# Substitutions in a minibinder against a CheW-like protein

The target is a CheW-like domain-containing protein from Bacillota.

Target sequence: MQSTKQAVFALGDREYGFDIMDVNTIEKVIPILPVANIPKNFKGIIQLRGETIPVYSLRRKFGLPDIPADDNTRYIIAKTQGMLVAYEVDQMKEIVELEQDQMNEFPVILKNLNTSYVKFVSNVGGRLILALDQNNIMAQEEEDRIKSEMGIVRNRMNQEA

Starting binder: NEEELRKLARKRIKEIAKENGIEYSDDEIEELVDFLIKIIFSGGEKNKASLAKLIDLFEYFVEQ

This is the structural model for those sequences.
Amino acid sequence: MQSTKQAVFALGDREYGFDIMDVNTIEKVIPILPVANIPKNFKGIIQLRGETIPVYSLRRKFGLPDIPADDNTRYIIAKTQGMLVAYEVDQMKEIVELEQDQMNEFPVILKNLNTSYVKFVSNVGGRLILALDQNNIMAQEEEDRIKSEMGIVRNRMNQEA
Amino acid sequence: NEEELRKLARKRIKEIAKENGIEYSDDEIEELVDFLIKIIFSGGEKNKASLAKLIDLFEYFVEQ
């Protein structure tokens, strides 16, 4: 990687980033419709411009308690494993351009299955930003279950008139 | 200075490893120290407060 632009966001007191090339749109909160039998890190679905999109909680993924949505809450819509997913975040920050010497990859002794979704850590003026790989956030089991449930949900919605 | 920050980082890494039942070799400790120091010196203030923030992040990943 020579340089990257990261869409920076907050979860609690920590800052994270997605590569902007992987982000479709960023949306304000809209009502989440509940769905039965989805993995615990999914909160339900949203309807956005004709699309039915599952909402994934990064707070739950990172072991943080749920909080009520507020005016700062955002959905980062990104294509993950061939489907659109809405990643719920506490607050969007700015876009940050990072050079290669700011991309500090974890040493092997810190890598494990629970942290494989972190590409690198950057220090930007004293702010620690965790750059995430959205394609590694969701476990294969989660992906399989949500894809199956979304097929059922979409069929039900198509039958409703 | 950098030597003082390395010394503090080494101490905190050993404490966190002990608290989590982890034994790092001397080489692994120095690799972790080098990693934290590299991040501190790539931006921001090079002081104990900046190190404390990184130590908190390190501890979070160790506890995963």

Every structure and outcome here comes from computation, and none from experiment.

## Ile40Asn + Gly44Ile + Phe61Gln

What do these substitutions do to the starting binder?

Prediction: It binds far worse. Binder Phe61 originally rests against the target's Phe106, Thr115, Val118 and Leu130, while Ile40 and Gly44 only graze target Asn123 and its surroundings. The mutant has no reliable modelled pose, so contacts cannot identify the cause. The starting binder remains the incumbent.

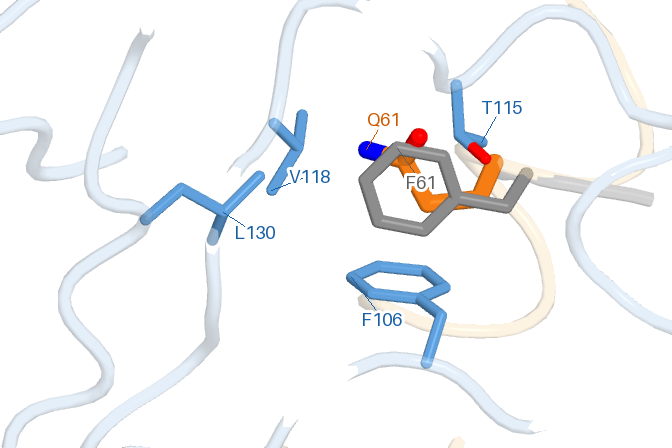
Phe61Gln beside target Phe106, Thr115, Val118 and Leu130, with the old side chain gray, the new one orange and target residues blue. In every panel, a dashed line is a polar contact in that particular model; only those that persist from model to model count as bonds in the text.

## Phe35Trp + Ile40Leu

How do these two changes in helix 2 fare?

Prediction: The mutant binds better and becomes the incumbent. Phe35 lies against target Asn104, Phe106, Pro107 and Leu110. Trp35 keeps Pro107 and Leu110, reaches Val121 and hydrogen-bonds to the target's Glu105 backbone, which phenylalanine's ring cannot do. Position 40 only brushes target Asn123 either way, so tryptophan is the likelier contributor.

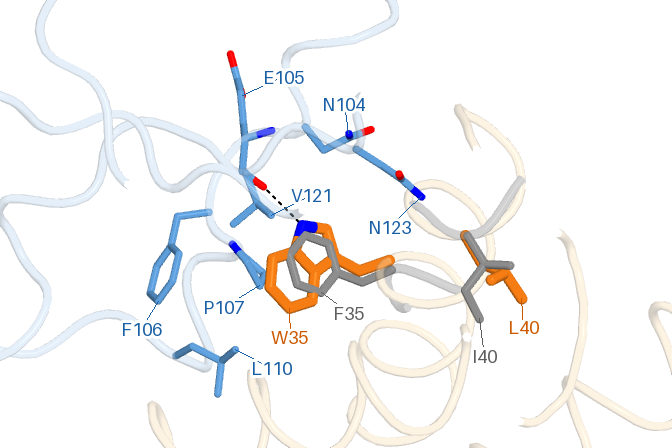
Phe35Trp + Ile40Leu near target Glu105, Pro107, Val121 and Asn123.

## Lys53Pro + Phe61Leu

What happens with this pair in helix 3?

Prediction: Binding is worse, and the incumbent stays. Pro53 lacks lysine's hydrogen bond to the target's Gly126 backbone and may strain the helix. The smaller Leu61 holds target Phe106 but loses Leu130.

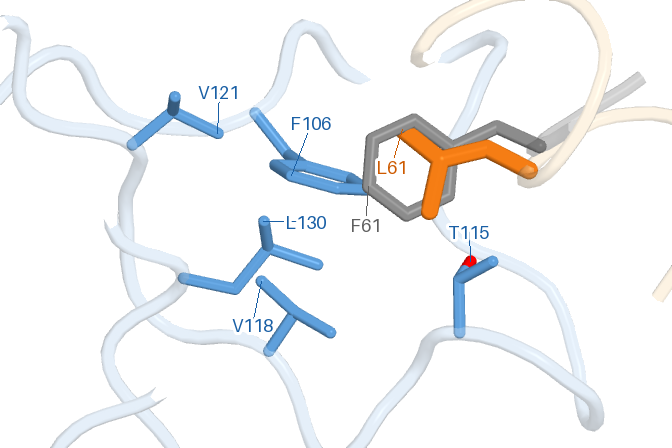
Phe61Leu with target Phe106 and Leu130.

## Gly43Tyr + Leu57Phe

What comes of adding two aromatic rings?

Prediction: The mutant binds much worse. In the binder's loop, Tyr43 trades glycine's backbone hydrogen bond to target Asn123 for packing on Asn123 and Gly125. Phe57 adds target Leu128 to leucine's partners, Val121 and Leu130. Binder Ile39 and Lys53 both lose contacts, so the bulk may push the surfaces out of register.

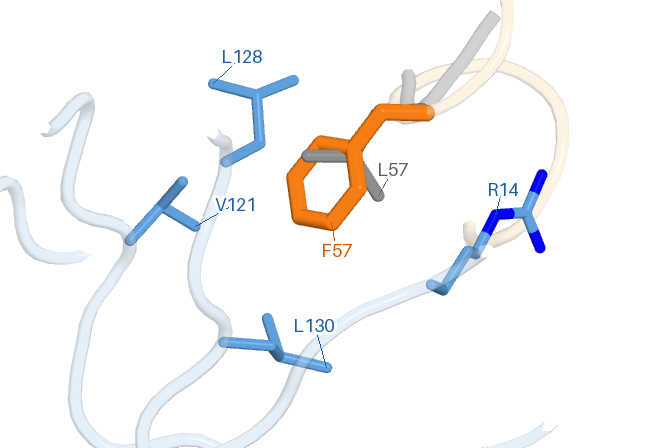
Leu57Phe among target Val121, Leu128 and Leu130.

## Trp35Phe + Leu40Phe + Leu54His

How does this mutant compare with the incumbent?

Prediction: It binds far worse. Phe35 gives up the hydrogen bond to target Glu105 and the reach to Val121. The backbone bond to target Asn123 passes from binder Gly43 to Phe40. His54 still meets target Leu128, but probably suits that greasy neighbour less than leucine does.

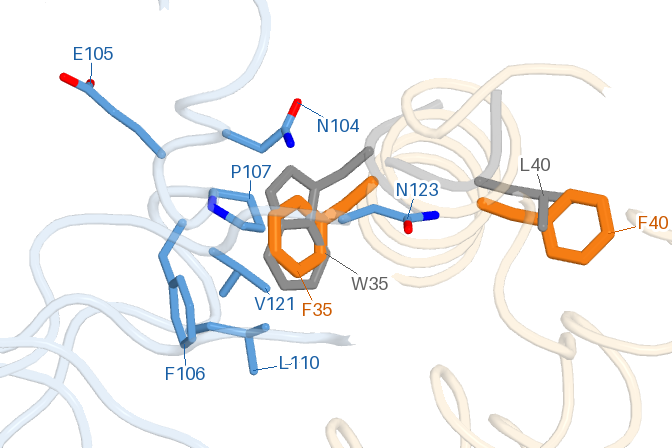
Trp35Phe + Leu40Phe near target Glu105, Val121 and Asn123.

## Trp35Tyr + Ile39Glu

What if helix 2 carries tyrosine and glutamate?

Prediction: Binding is again far worse. Of tryptophan's target partners, Tyr35 retains only Pro107. Glu39 keeps isoleucine's contacts and adds a hydrogen bond to target Asn104, but placing a charge against the nonpolar Val121 may be costly.

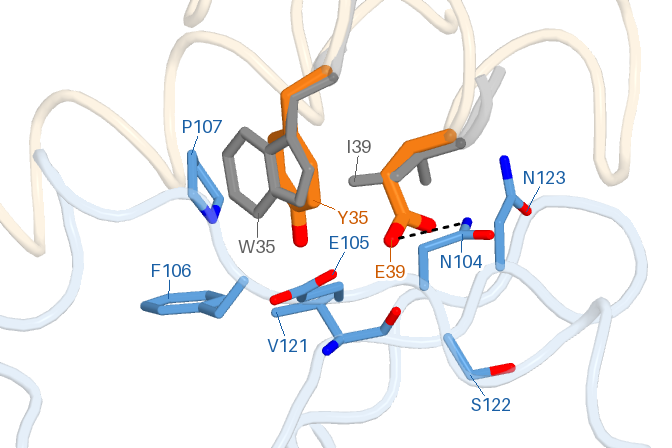
Trp35Tyr + Ile39Glu near target Asn104, Pro107 and Val121.

## Phe58Leu + Tyr60Gln + Phe61Ala

What follows from replacing these aromatics in helix 3?

Prediction: Binding is about the same, so the incumbent stays. Leu58 still covers target Leu110, while Gln60 largely lets go of target Arg14. Ala61 loses target Leu130, keeps Phe106 and gains a backbone hydrogen bond to Asn112. These rings appear dispensable, at least when replaced together.

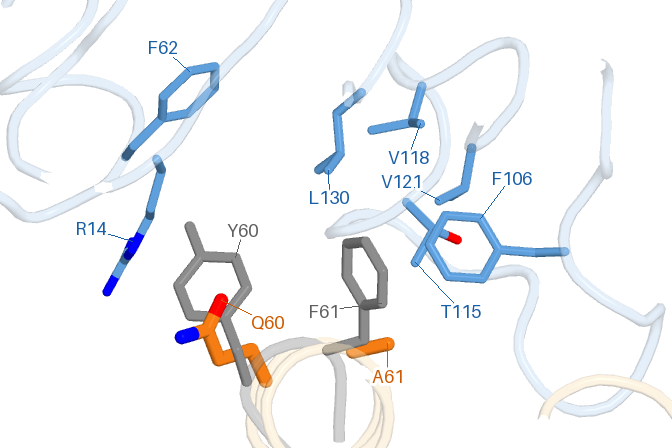
Tyr60Gln + Phe61Ala near target Arg14, Phe106 and Leu130.

## Leu40Ile + Phe61Tyr

What do these conservative substitutions change?

Prediction: Binding is essentially unchanged, and neither is kept. Tyr61 extends its packing to target Thr115, Tyr117 and Val118, and hydrogen-bonds to Tyr117. Binder Ile40 and Asn47 take over backbone bonding to target Asn123 from Gly43. Losses elsewhere, including binder Trp35's contact with target Val121, may offset the gains.

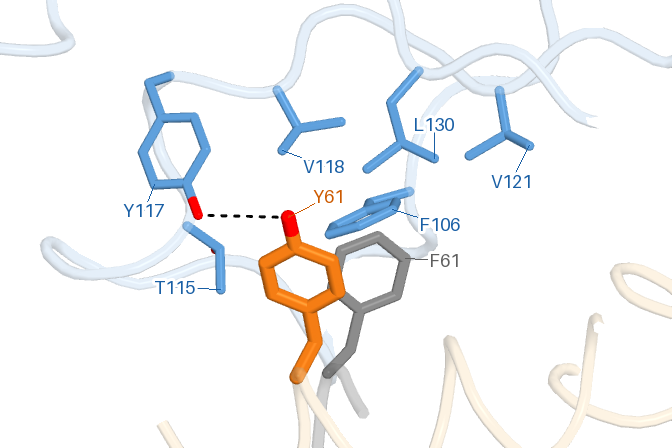
Phe61Tyr with target Phe106, Thr115, Tyr117 and Val118.

## Leu32Ile + Asp56Ser

How does the binder respond to this pair?

Prediction: It binds about as well as the incumbent, which stays. Ile32 has leucine's size and nonpolar character, and likewise spans target Ile109 and Leu110. Position 56 hardly reaches target Arg14 as either aspartate or serine.

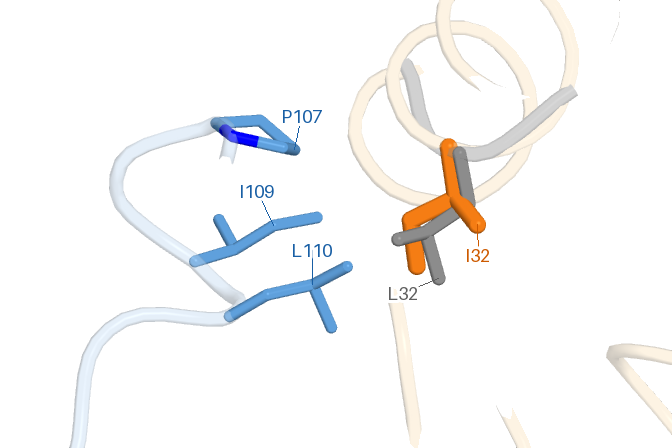
Leu32Ile against target Ile109 and Leu110.

## Gly43Ala + Lys53Met + Phe58Tyr

What is the effect of these three substitutions?

Prediction: The mutant binds much worse. Ala43 touches target Asn123 but lacks glycine's backbone bond, suggesting that even a methyl group disturbs this loop. Met53 has no amine to bond with the target's Gly126 backbone. Tyr58 stays on target Leu110. The individual costs cannot be separated.

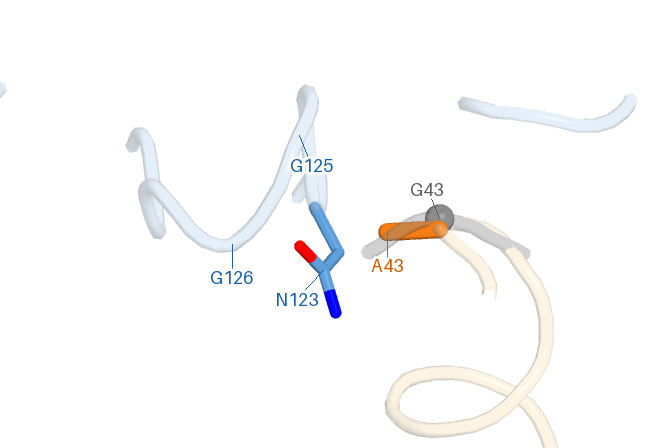
Gly43Ala near target Asn123, Gly125 and Gly126.

## Asp34Asn + Lys38Asn + Ser42Thr

What do these polar swaps along helix 2 do?

Prediction: The mutant binds better, and all three pass into the new incumbent. The contacts do not explain why. Before and after, position 34 has no stable partner, 38 grazes target Asn104, and 42 skims target Asp101, Asn104 and Asn123.

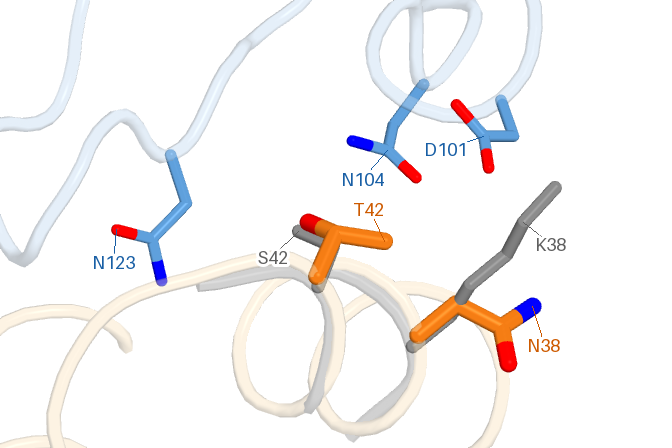
Lys38Asn + Ser42Thr near target Asp101, Asn104 and Asn123.

## Leu32Phe + Asn38Asp + Val62Leu

How does this combination affect the new incumbent?

Prediction: It binds far worse. Phe32 keeps target Leu110 but loses Ile109, as does binder Tyr24, so the ring may fit this patch poorly. Asp38 drifts from target Asn104. Leu62 finds target Leu113, where valine only grazed Leu110, but this evidently does not compensate.

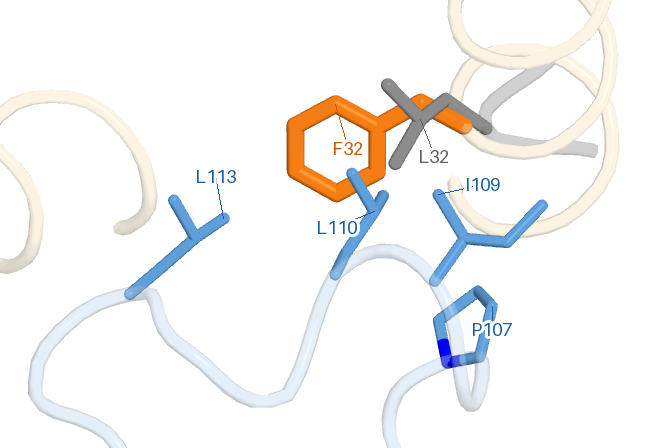
Leu32Phe near target Ile109, Leu110 and Leu113.

## Asn38Glu + Gly44Ala + Val62Ile

Where do these substitutions leave binding?

Prediction: It is far worse. Positions 38 and 62 stay marginal, near target Asn104 and Leu110 respectively. Ala44 loses glycine's light touch on the target, and binder Gly43 loses its bond to target Asn123. The loop may need a backbone shape that glycine adopts most easily.

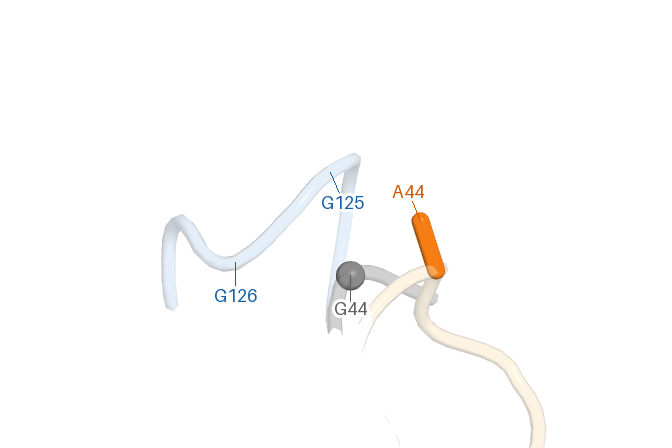
Gly44Ala near target Gly125 and Gly126.

## Asn38Arg + Gly44His + Leu57Lys

What happens when basic side chains enter these positions?

Prediction: The mutant binds much worse. Lys57 leaves target Val121 and Leu130 for Leu128, plausibly because its charge is unsuited to that nonpolar surface. His44 leans on target Gly125, but binder Gly43 again loses its backbone bond. Arg38 remains peripheral, by target Asn104.

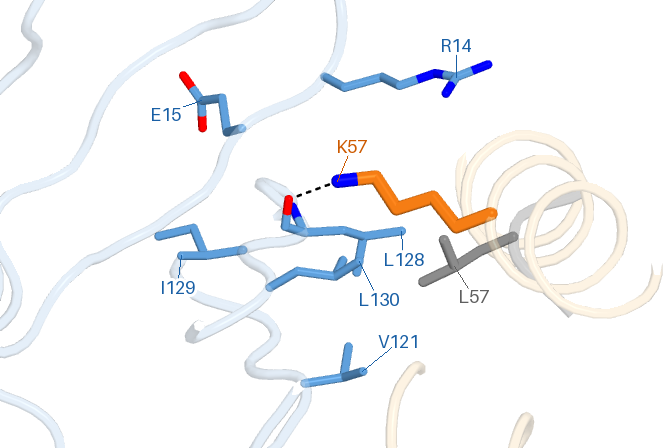
Leu57Lys near target Val121, Leu128 and Leu130.

## Leu32Val + Lys53Met + Tyr60Arg

How does this mutant fare?

Prediction: It binds far worse. The shorter Val32 keeps target Ile109 but misses Leu110, and Met53 forfeits the bond to target Gly126. Arg60 sits against target Arg14 as tyrosine did, but now brings two positive charges together, which probably repel.

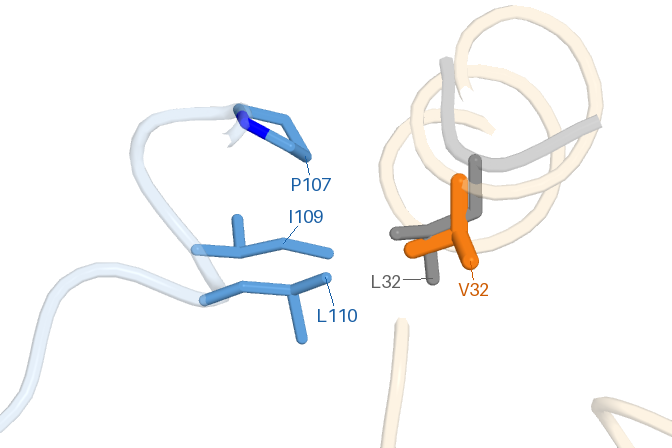
Leu32Val with target Ile109 and Leu110.

## Trp35Phe + Asn38Lys + Thr42Ser

What if these positions return to their starting residues?

Prediction: Binding is worse. Phe35 picks up target Asn104 but loses Val121 and the Glu105 hydrogen bond. Lys38 and Ser42 stay at the fringe near target Asn104. The contacts point to position 35, though the other reversions may share the cost.

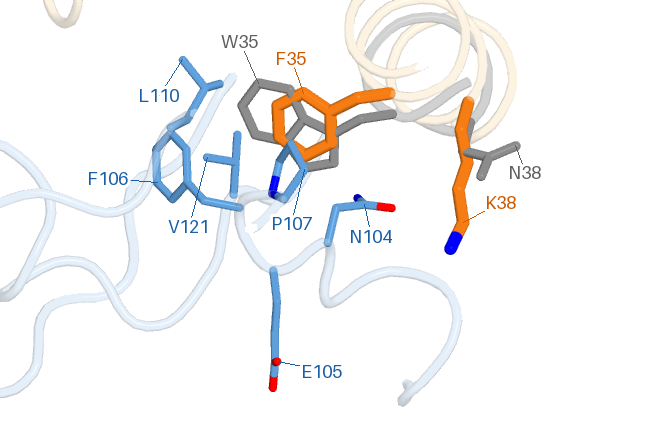
Trp35Phe + Asn38Lys near target Asn104, Glu105 and Val121.

## Glu28Lys + Trp35Phe + Gly44Gln

What results from a charge reversal joined to these two changes?

Prediction: The mutant binds far worse. Lys28 lies on target Ile109 just as glutamate does. Phe35 reaches target Val121 this time but cannot bond to Glu105. Gln44 has no lasting target contact, and binder Gly43's bond to target Asn123 disappears.

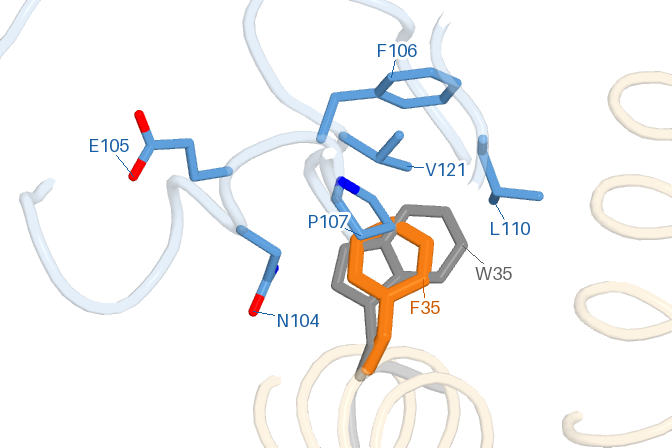
Trp35Phe near target Glu105, Pro107 and Val121.

## Lys53Pro + Phe61Leu

How does this pair behave in the present incumbent?

Prediction: It binds worse here too. Pro53 loses the bond to target Gly126, and Leu61 loses target Leu130. Since the mutant with Ala61 also loses Leu130 with no net penalty, proline is the stronger suspect.

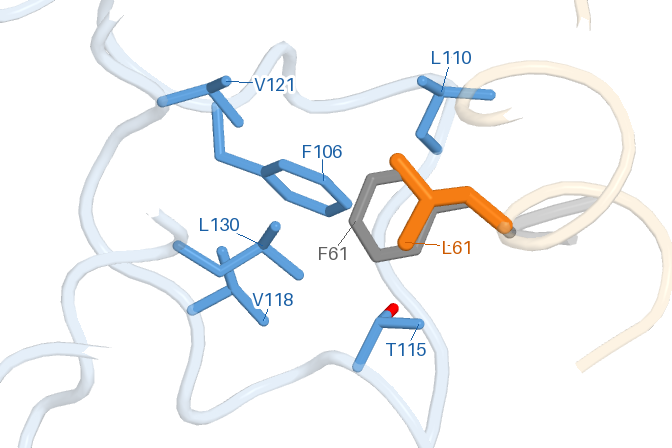
Phe61Leu with target Phe106 and Leu130.

## The final design

The best design carries Asp34Asn + Phe35Trp + Lys38Asn + Ile40Leu + Ser42Thr. It is predicted to bind far better than the starting binder, with a confidently modelled interface.

Final binder: NEEELRKLARKRIKEIAKENGIEYSDDEIEELVNWLINILFTGGEKNKASLAKLIDLFEYFVEQ

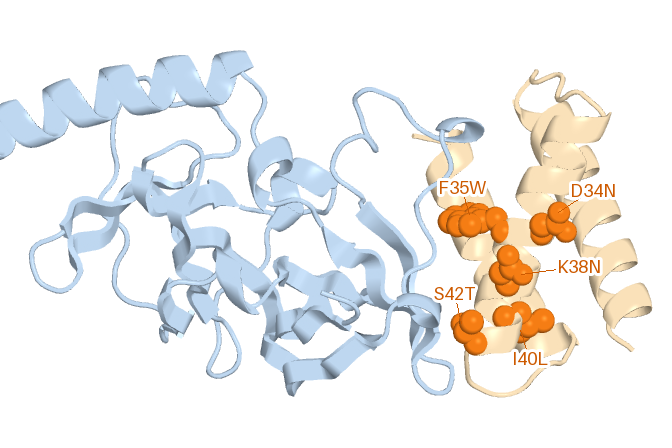
The final complex, with the target pale blue, the binder pale orange and side chains that differ from the start as orange spheres.

## What this target wants from a binder

The predictions favor nonpolar side chains of the right size over the target's hydrophobic surface, with backbone hydrogen bonds along its edge. Because substitutions come in groups, preferences at single positions are inferences.

In binder helix 2, they favor tryptophan at 35, which covers target Phe106, Pro107, Leu110 and Val121 while bonding to the Glu105 backbone. Leucine or isoleucine at 32 bridges target Ile109 and Leu110, and isoleucine at 39 rests on target Val121. Asn34, Asn38 and Thr42 are favored as a set, for reasons the contacts leave open.

In the binder's loop, the predictions favor glycine at both 43 and 44, beside target Asn123: every mutant replacing either is predicted to bind far worse. In helix 3, they favor Lys53 near target Gly126, and leucines at 54 and 57 against target Leu128, Val121 and Leu130. Binder positions 58, 60 and 61 also line the interface but tolerate some smaller residues.

The predictions argue against charge at binder positions 39 and 57, extra bulk at 32 and 57, valine at 32, proline at 53, and arginine facing target Arg14. Added contacts alone do not ensure better predicted binding.